The target is a glutaredoxin from unclassified Actinomycetota.

Target sequence: MSSILFVTRAGCMLCAEARPLVETEAARRGHAFEVADIDRLDWQARWGDRVPVVLRDGVEVLSGRFTRRLIRRALR

Starting antibody Fv, numbered sequentially along each chain: VH: QVQLQQSGTELKKPGASVKISCKATGYTVTDYFTEWIKQRPGHGLEWIGEIYLKKDYTNYNENFKGKATFTANTSSNTVYMQLSSLTSEDSAVYYCARSTPNTGIDYWGQGTLVTVSA VL: DIVMTQSQKFMSTSVGDRVSVTCKASQNIHGLLAWYQEKPGQSPKTLIYSATNRLSGVPDRFTGSASGTDFTLTITNVQSEDLAEYFCQQWFRAPYTFGGGTKLEIK

Predicted starting complex, target first:
């Protein structure tokens, strides 16, 4: 069981596409799932060009464009 | 080899300003965040703020807004912090450090002692 | 602001022992926690990022762990050169605050 943080921002098409896939897999695995809006956290410079980003227990495991297969592996 | 080399010890009077330099070698200063940290003896560490030149980005701890200002000279691969209107509470060791989103700080400068006394 | 608490200000141990330095966050920081070592007369060095990951060149006797908002740096087989002050720092929300530090003495 891990803590999954989905790093995103409004208007990010890749983020909107990826979020339900990551959230569903986290739920299937019994991981906690939370969303981090980079604009509310002042993370625009740190993460803005790289969203969506998935952090598992604080470690980046996915960024940019990723497949359902990559999601299943990263959250296993 | 990555190194951050800071300017030397500063002795200042109250009301003066000081400008601390942080010269990077082994990497290009625009490609990384530079963090600034204050350490007072017996008071631990305080995050002052950060600068990321690639994005023309600065972020200051609210406690240091109006006190600290970050600038850079990219041709000399150097970042600066100026402290204004110095008081005895500004007496501290100041560190610059390199950071990335994934690791936070990975390299620290050697520190610069600033002493403010009448 | 997120408060980082290191409840033990001083710890004493012996060469060869195992010791644990603790740090507690006032809210969820999602594992975004670093540990630093500051030896006497030296600048800080980063040991651990993201709560559990050692930076390259850090001996494997240093390990980080996390449970909720409770974070632990464990040093096994303590060596005399581990005499230092240890600090945690959170990287979740600016200002990126530090714990108050734990001074480790070696006897």
């Amino acid at each position: 069981m891990s803590s999954i943080l989905f790093v995103t921002r409004a208007g990010c098409m890749l983020c909107a596409e990826a979020r339900p896939l990551v959230e569903t897999e986290a739920a299937r695995r019994g991981h906690a799932f939370e969303v981090a809006d980079i604009d509310r956290l002042d993370w625009q410079a740190r993460w803005g060009d790289r969203v969506p980003v998935v952090l598992r227990d604080g470690v980046e495991v996915l960024s940019g464009r990723f497949t359902r297969r990559l999601i299943r592996r990263a959250l296993r | 080899q990555v190194q951050l080399q800071q300017s030397g010890t500063e002795l200042k009077k109250p009301g003066a300003s000081v400008k601390i330099s942080c010269k990077a070698t082994g990497y290009t200063v625009t490609d990384y965040f530079t963090e600034w940290i204050k350490q007072r003896p017996g008071h631990g560490l305080e995050w002052i703020g950060e600068i990321y030149l690639k994005k023309d980005y600065t972020n200051y701890n609210e406690n240091f807004k109006g006190k600290a200002t970050f600038t850079a000279n990219t041709s000399s691969n150097t970042v600066y912090m100026q402290l204004s209107s110095l008081t005895s509470e500004d007496s501290a060791v100041y560190y610059c450090a390199r950071s990335t989103p994934n690791t936070g700080i990975d390299y620290w400068g050697q520190g610069t002692l600033v002493t403010v006394s009448a | 602001d997120i408060v980082m608490t290191q409840s033990q200000k001083f710890m004493s141990t012996s060469v060869g022992d195992r010791v644990s330095v603790t740090c507690k966050a006032s809210q969820n920081i999602h594992g975004l926690l670093a540990w630093y070592q500051e030896k006497p007369g030296q600048s800080p060095k980063t040991l651990i990022y993201s709560a559990t990951n050692r930076l390259s060149g850090v001996p494997d006797r240093f390990t980080g762990s996390a449970s909720g908002t409770d974070f632990t740096l464990t040093i096994t087989n303590v060596q005399s050169e581990d005499l230092a002050e240890y600090f945690c720092q959170q990287w979740f929300r600016a200002p990126y605050t530090f714990g108050g530090g734990t001074k480790l003495e070696i006897k």

All structures and binding effects described here are computed, not measured.

The first variant is light-chain N28R/F92L. Asn28 only grazes the target's Glu34, while Phe92 rests on its Leu41 and Trp43. Predicted affinity decreases, so the starting antibody remains the working design. Arg28 forms a salt bridge with Glu34, but Leu92 keeps only the Trp43 contacts. Losing the ring's cover over Leu41 may cost more than the new charge pair returns.

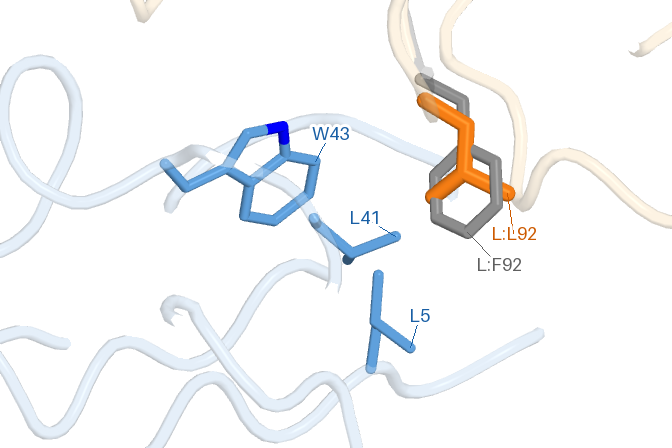
Light-chain F92L near target Leu5, Leu41 and Trp43, with the old side chain gray, the new one orange and the target's residues blue. Only one of the repeated predictions is pictured each time, with dashes for its possible hydrogen bonds; the description keeps to bonds found in a majority of the models.

Next come heavy-chain E50W and light-chain S50I. Glu50 forms a salt bridge with the target's Arg46, and Ser50 hydrogen-bonds to the backbone of its Gly58. The modelled interaction gets much weaker. The complex cannot be placed reliably, so there are no contacts to read, though neither hydrophobic replacement could make the original polar bond.

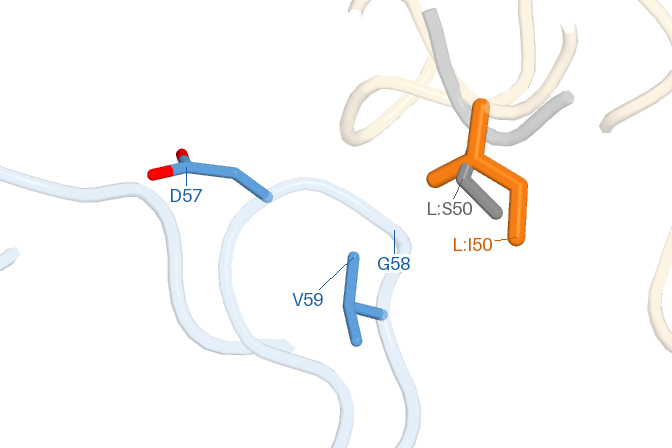
Light-chain S50I beside target Asp57, Gly58 and Val59.

Heavy-chain F33L/Y57D replaces two aromatics: Phe33 lies against the target's Ala45 and Arg46, and Tyr57 against Ala45. Computed binding goes up, and this becomes the working design. Both smaller residues keep those contacts. Nearby on the heavy chain, Glu50 and Lys55 now pack on target Arg46 and Asp49 respectively, and Asn59 bonds to the backbone of target Asp42. Less bulk may let the loops settle closer.

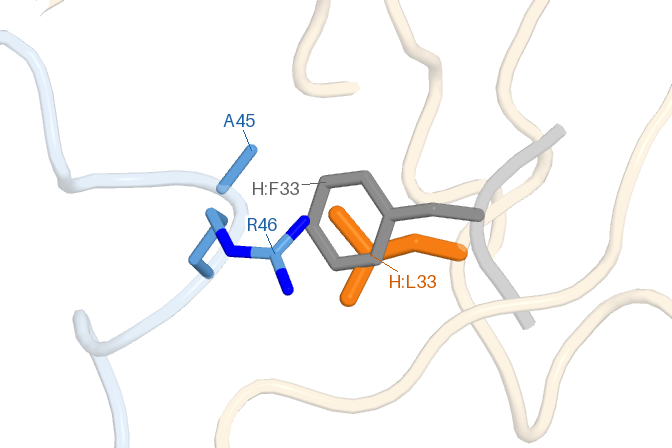
Heavy-chain F33L against target Ala45 and Arg46.

In heavy-chain Y52L/N102L, leucines replace a tyrosine that touches the target's Ala45 and an asparagine that touches its Glu60. The variant is far inferior by the score. Both leucines all but lose their partners. Leucine lacks the ring's reach and is a poor neighbor for a carboxylate, so either mutation could be responsible.

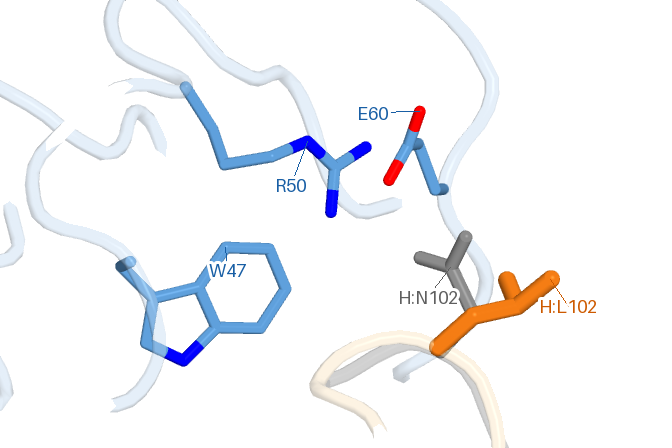
Heavy-chain N102L near target Trp47, Arg50 and Glu60.

Heavy-chain D57Y restores the original tyrosine where aspartate touches the target's Ala45. It comes with light-chain T52R, at a position with no stable contact. Predicted affinity increases, and both are carried forward. Tyr57 covers target Gln44 and Ala45 and bonds to the Asp42 backbone, while Arg52 reaches the target's acidic Asp57. Light-chain Arg93 also meets target Leu41. This broader footprint seems to outweigh losing the neighboring contacts gained with F33L/Y57D.

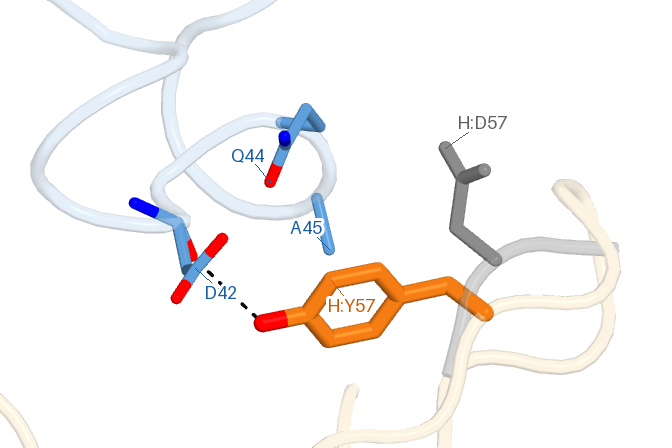
Heavy-chain D57Y alongside target Asp42, Gln44 and Ala45.

Heavy-chain N59I and light-chain G31Y change two residues on the fringe. Asn59 now just brushes the target's Asp42, and Gly31 its Asp57 and Gly58. The modelled interaction gets stronger, making this the working design. Ile59 lies against Asp42, and Tyr31 spreads over target Ser3 and Asp57. Filling these gaps probably compensates for two lost hydrogen bonds to the target's backbone, from heavy-chain Tyr57 and light-chain His30.

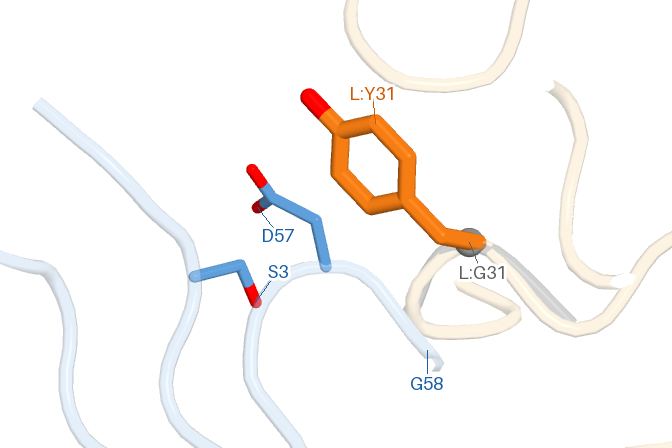
Light-chain G31Y next to target Ser3, Asp57 and Gly58.

The next variant pairs heavy-chain N102F with light-chain F92H. Here Asn102 hydrogen-bonds to the target's Glu60, and Phe92 still covers its Leu41 and Trp43. Computed binding goes down sharply. Phe102 contacts target Arg50 and Glu60 without a hydrogen bond, while His92 keeps phenylalanine's contacts. The likely trouble is mismatched polarity: a greasy ring among charges, and a more polar ring on a hydrophobic patch.

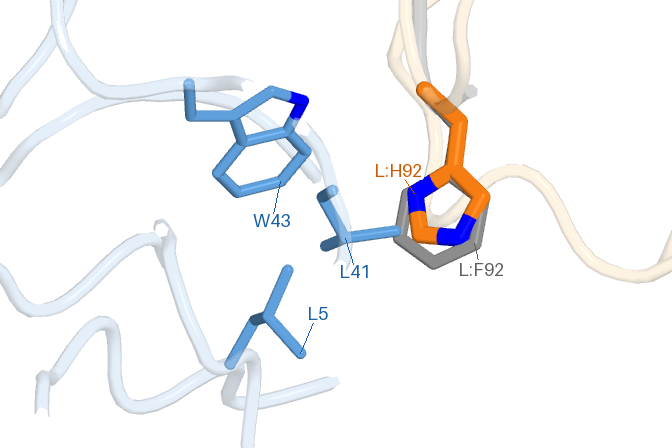
Light-chain F92H near target Leu5, Leu41 and Trp43.

Heavy-chain L33W/S99R enlarges two neighbors of the target's Arg46. Leu33 packs against it and the adjacent Ala45, while Ser99 hardly reaches it. Predicted affinity decreases steeply. Trp33 keeps the packing, but Arg99 puts a positive charge beside Arg46, which loses its salt bridges to heavy-chain Glu35 and Glu50. Repulsion and crowding are plausible causes, and new hydrogen bonds from light-chain Trp91 and Tyr96 do not make up the difference.

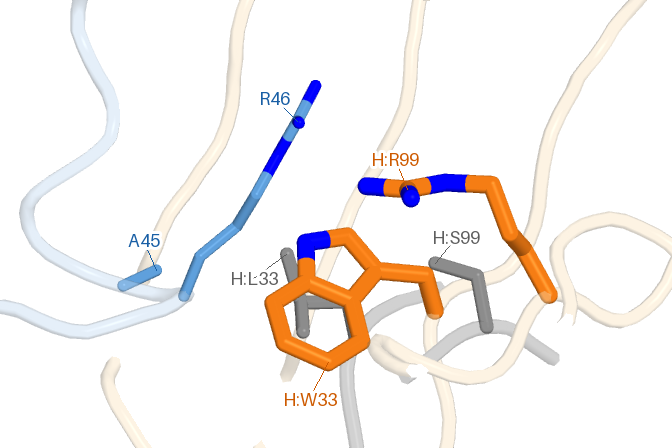
Heavy-chain L33W/S99R around target Ala45 and Arg46.

Heavy-chain L33I is tried with light-chain L32A, where leucine sits against the target's Trp43 and Gly58. By the score, the result is much inferior. Ile33 holds target Arg46 but lets go of Ala45, and Ala32 makes no lasting contact. Isoleucine's different branching may fit less well, and alanine probably leaves a gap beside Trp43.

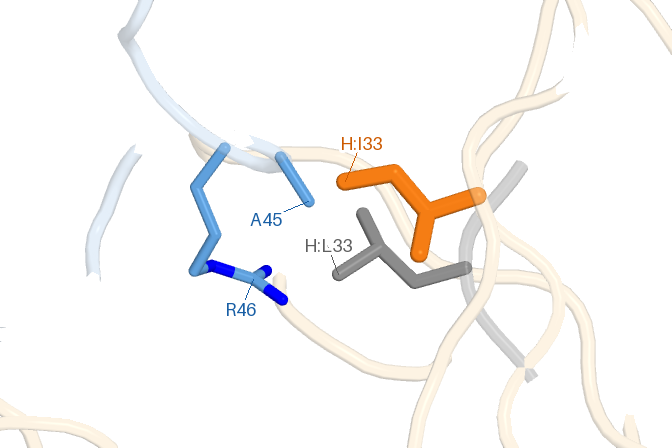
Heavy-chain L33I by target Ala45 and Arg46.

Light-chain L32V/Y96R shortens the same leucine and replaces a tyrosine that skims the target's Leu41, Asp42, Trp43 and Arg46. The modelled interaction becomes far weaker. Val32 loses Trp43 and scarcely reaches Gly58. Arg96 bonds to the Asp42 backbone but brings its positive charge close to Arg46. Lost packing and repulsion could both contribute.

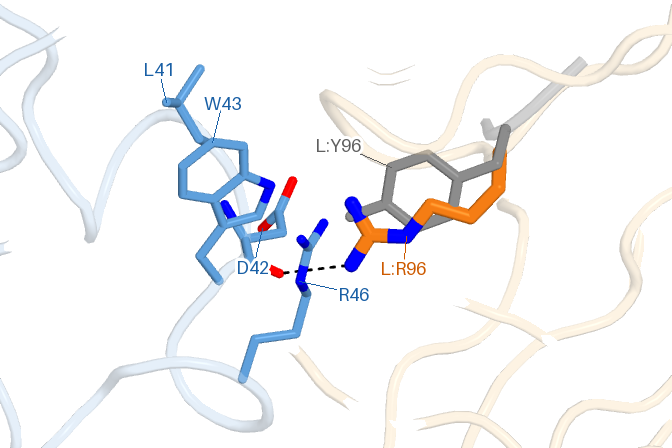
Light-chain Y96R among target Leu41, Asp42, Trp43 and Arg46.

Heavy-chain L33Y/G104D changes the leucine over the target's Ala45 and Arg46, along with a glycine that has no steady contact. Computed binding goes down by a wide margin. Tyr33 keeps the packing and adds hydrogen bonds to both target backbones, Asp104 only brushes Arg46, and heavy-chain Thr100 loses its backbone bond to that arginine. The contacts do not clearly explain so large a drop.

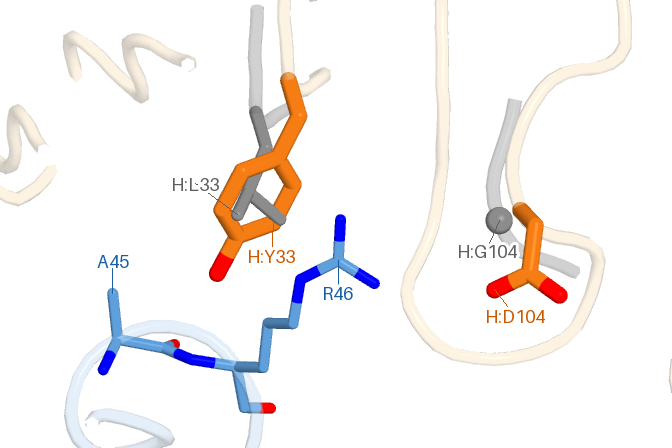
Heavy-chain L33Y/G104D near target Ala45 and Arg46.

Two conservative mutations follow, heavy-chain T100S and light-chain R52K. Thr100 bonds through its backbone to the target's Arg46, and Arg52 now both packs and forms a salt bridge with its Asp57. Predicted affinity is about the same, and the working design stays. Lys52 preserves the salt bridge, suggesting that either positive residue can serve. Ser100 loses the backbone bond and heavy-chain Asn102 its bond to target Glu60, so neither looks essential.

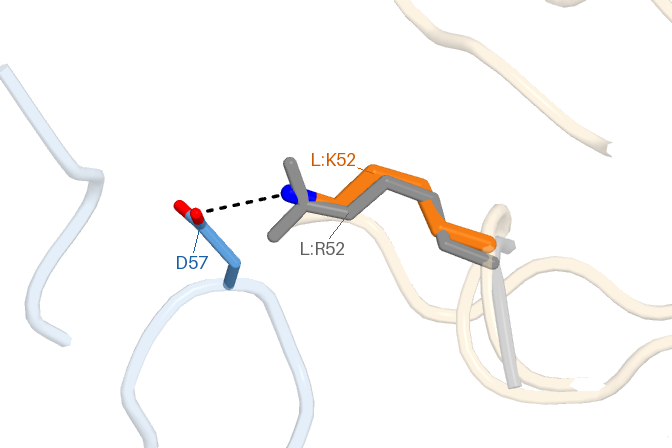
Light-chain R52K facing target Asp57.

Heavy-chain L33F/T100S repeats the serine and returns the original phenylalanine to the position over the target's Ala45 and Arg46. Computed binding holds level, and neither mutation is kept. Phe33 makes the same contacts as leucine, while Ser100 again barely meets Arg46. Position 33 evidently has room for a plain ring, so the earlier gain cannot simply be credited to leucine.

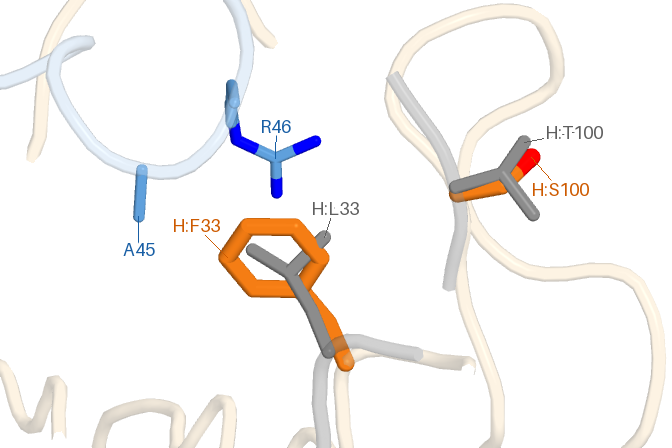
Heavy-chain L33F/T100S beside target Ala45 and Arg46.

Heavy-chain E35V removes a glutamate paired with the target's Arg46, and light-chain L32Q replaces the leucine on its Trp43 and Gly58. This variant is inferior by the score. Val35 has no stable contact, and Gln32 retains only Trp43. Heavy-chain Glu50 loses its salt bridge to Arg46 too, hinting that the two glutamates hold the arginine together.

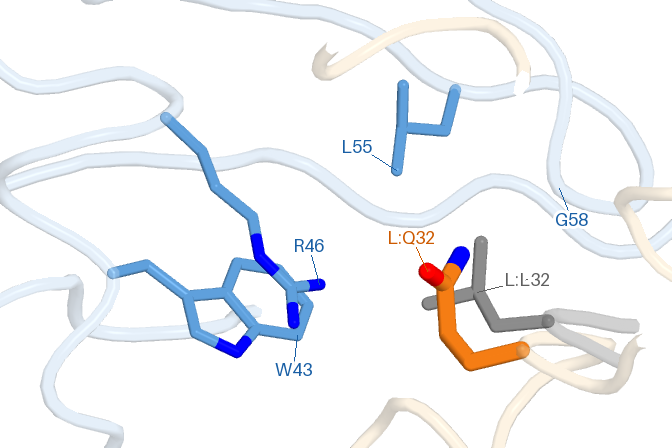
Light-chain L32Q near target Trp43, Arg46, Leu55 and Gly58.

Heavy-chain L33Y/K55R again puts tyrosine over the target's Ala45 and Arg46, this time also changing the lysine paired with its Asp49. Predicted affinity decreases greatly. Arg55 keeps the salt bridge, and Tyr33 repeats its backbone bonds, while heavy-chain Tyr52 and Thr100 lose contacts. Two large drops with Tyr33, against none with phenylalanine, suggest that the hydroxyl disturbs the fit, although it is never tested alone.

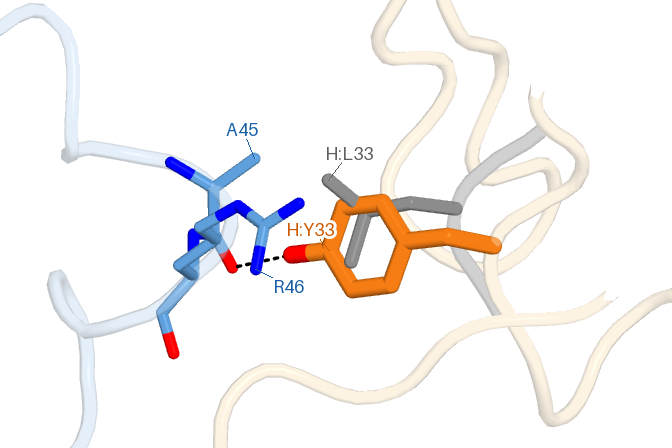
Heavy-chain L33Y against target Ala45 and Arg46.

In light-chain N28H/H30L, the outgoing asparagine lightly touches the target's Glu34, and the outgoing histidine lies on its Leu5 and Glu34. The modelled interaction gets considerably weaker. His28 makes no steady contact and Leu30 keeps only Leu5, while heavy-chain Lys55 loses its salt bridge to target Asp49. Histidine at position 30 may suit this mixed patch because its ring can both pack and accommodate a charged neighbor.

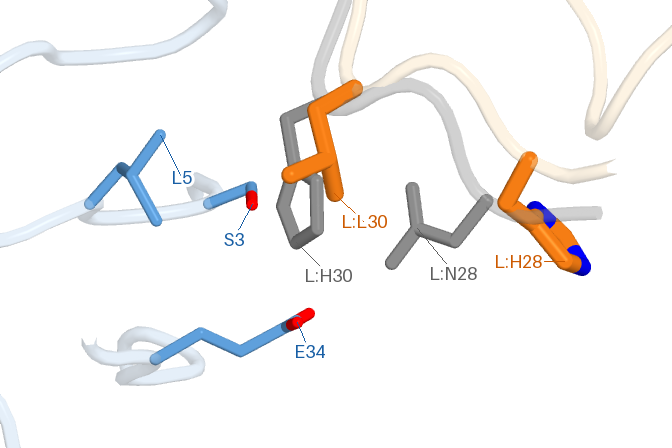
Light-chain N28H/H30L near target Ser3, Leu5 and Glu34.

Heavy-chain P101Y comes with light-chain Y31H. Pro101 rests on the target's Arg46 and Trp47, and Tyr31 on its Ser3 and Asp57. Computed binding is essentially unchanged, and the working design stands. Tyr101 adds packing and a hydrogen bond with target Arg50, while His31 gives up Ser3 and heavy-chain Asn102 loses its bond to target Glu60. The gains and losses may cancel.

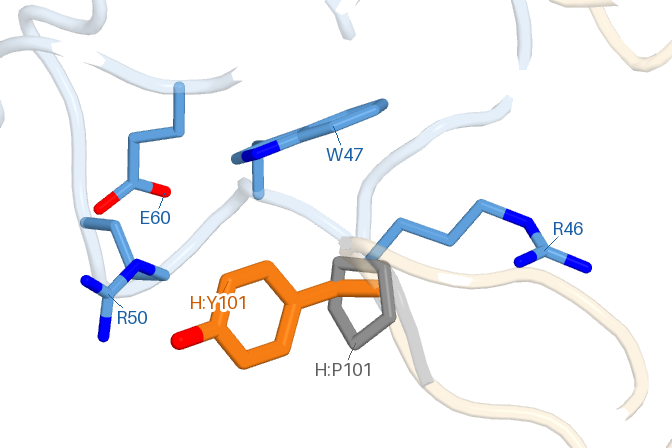
Heavy-chain P101Y among target Arg46, Trp47, Arg50 and Glu60.

The best design overall carries heavy-chain F33L/N59I and light-chain G31Y/T52R, with heavy-chain Tyr57 restored. It is far superior to the start by the score, and its interface is predicted with confidence.

Final sequence: VH: QVQLQQSGTELKKPGASVKISCKATGYTVTDYLTEWIKQRPGHGLEWIGEIYLKKDYTIYNENFKGKATFTANTSSNTVYMQLSSLTSEDSAVYYCARSTPNTGIDYWGQGTLVTVSA VL: DIVMTQSQKFMSTSVGDRVSVTCKASQNIHYLLAWYQEKPGQSPKTLIYSARNRLSGVPDRFTGSASGTDFTLTITNVQSEDLAEYFCQQWFRAPYTFGGGTKLEIK

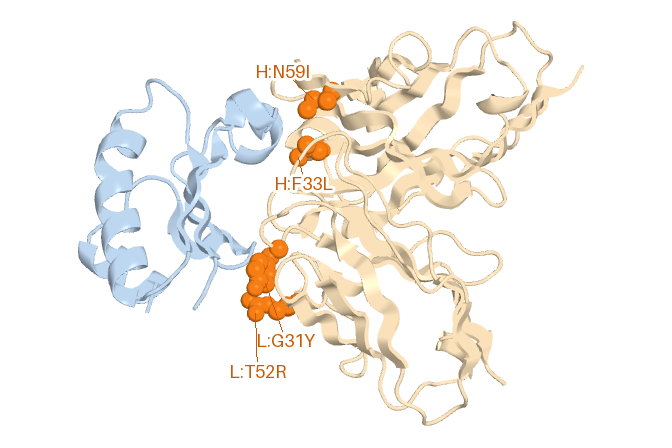
The final complex, with the target pale blue, the binder pale orange and the side chains that differ from the start as orange spheres.

The predictions favor a binder built around the target's Arg46, though with mutations always paired, the preference at any one position is an inference. Heavy-chain Glu35 and Glu50 supply the negative charge, while heavy-chain Pro101, light-chain Trp91 and a leucine or phenylalanine at heavy-chain 33 pack around it. Heavy-chain Tyr52 and Tyr57 cover the neighboring target Ala45. The target's Leu41 and Trp43 call for substantial hydrophobic side chains, here light-chain Phe92 and Leu32.

Toward the edges, the predictions favor positive residues at heavy-chain 55 and light-chain 52, facing target Asp49 and Asp57. They also favor polar residues at heavy-chain 102 by target Glu60, light-chain 30 by Glu34 and light-chain 50 by Gly58, and enough bulk at heavy-chain 59 and light-chain 31 to reach the surface. They argue against placing positive charge near the target's Arg46, removing its glutamate partners, shrinking light-chain Leu32, or using tyrosine at heavy-chain 33, even though it adds hydrogen bonds.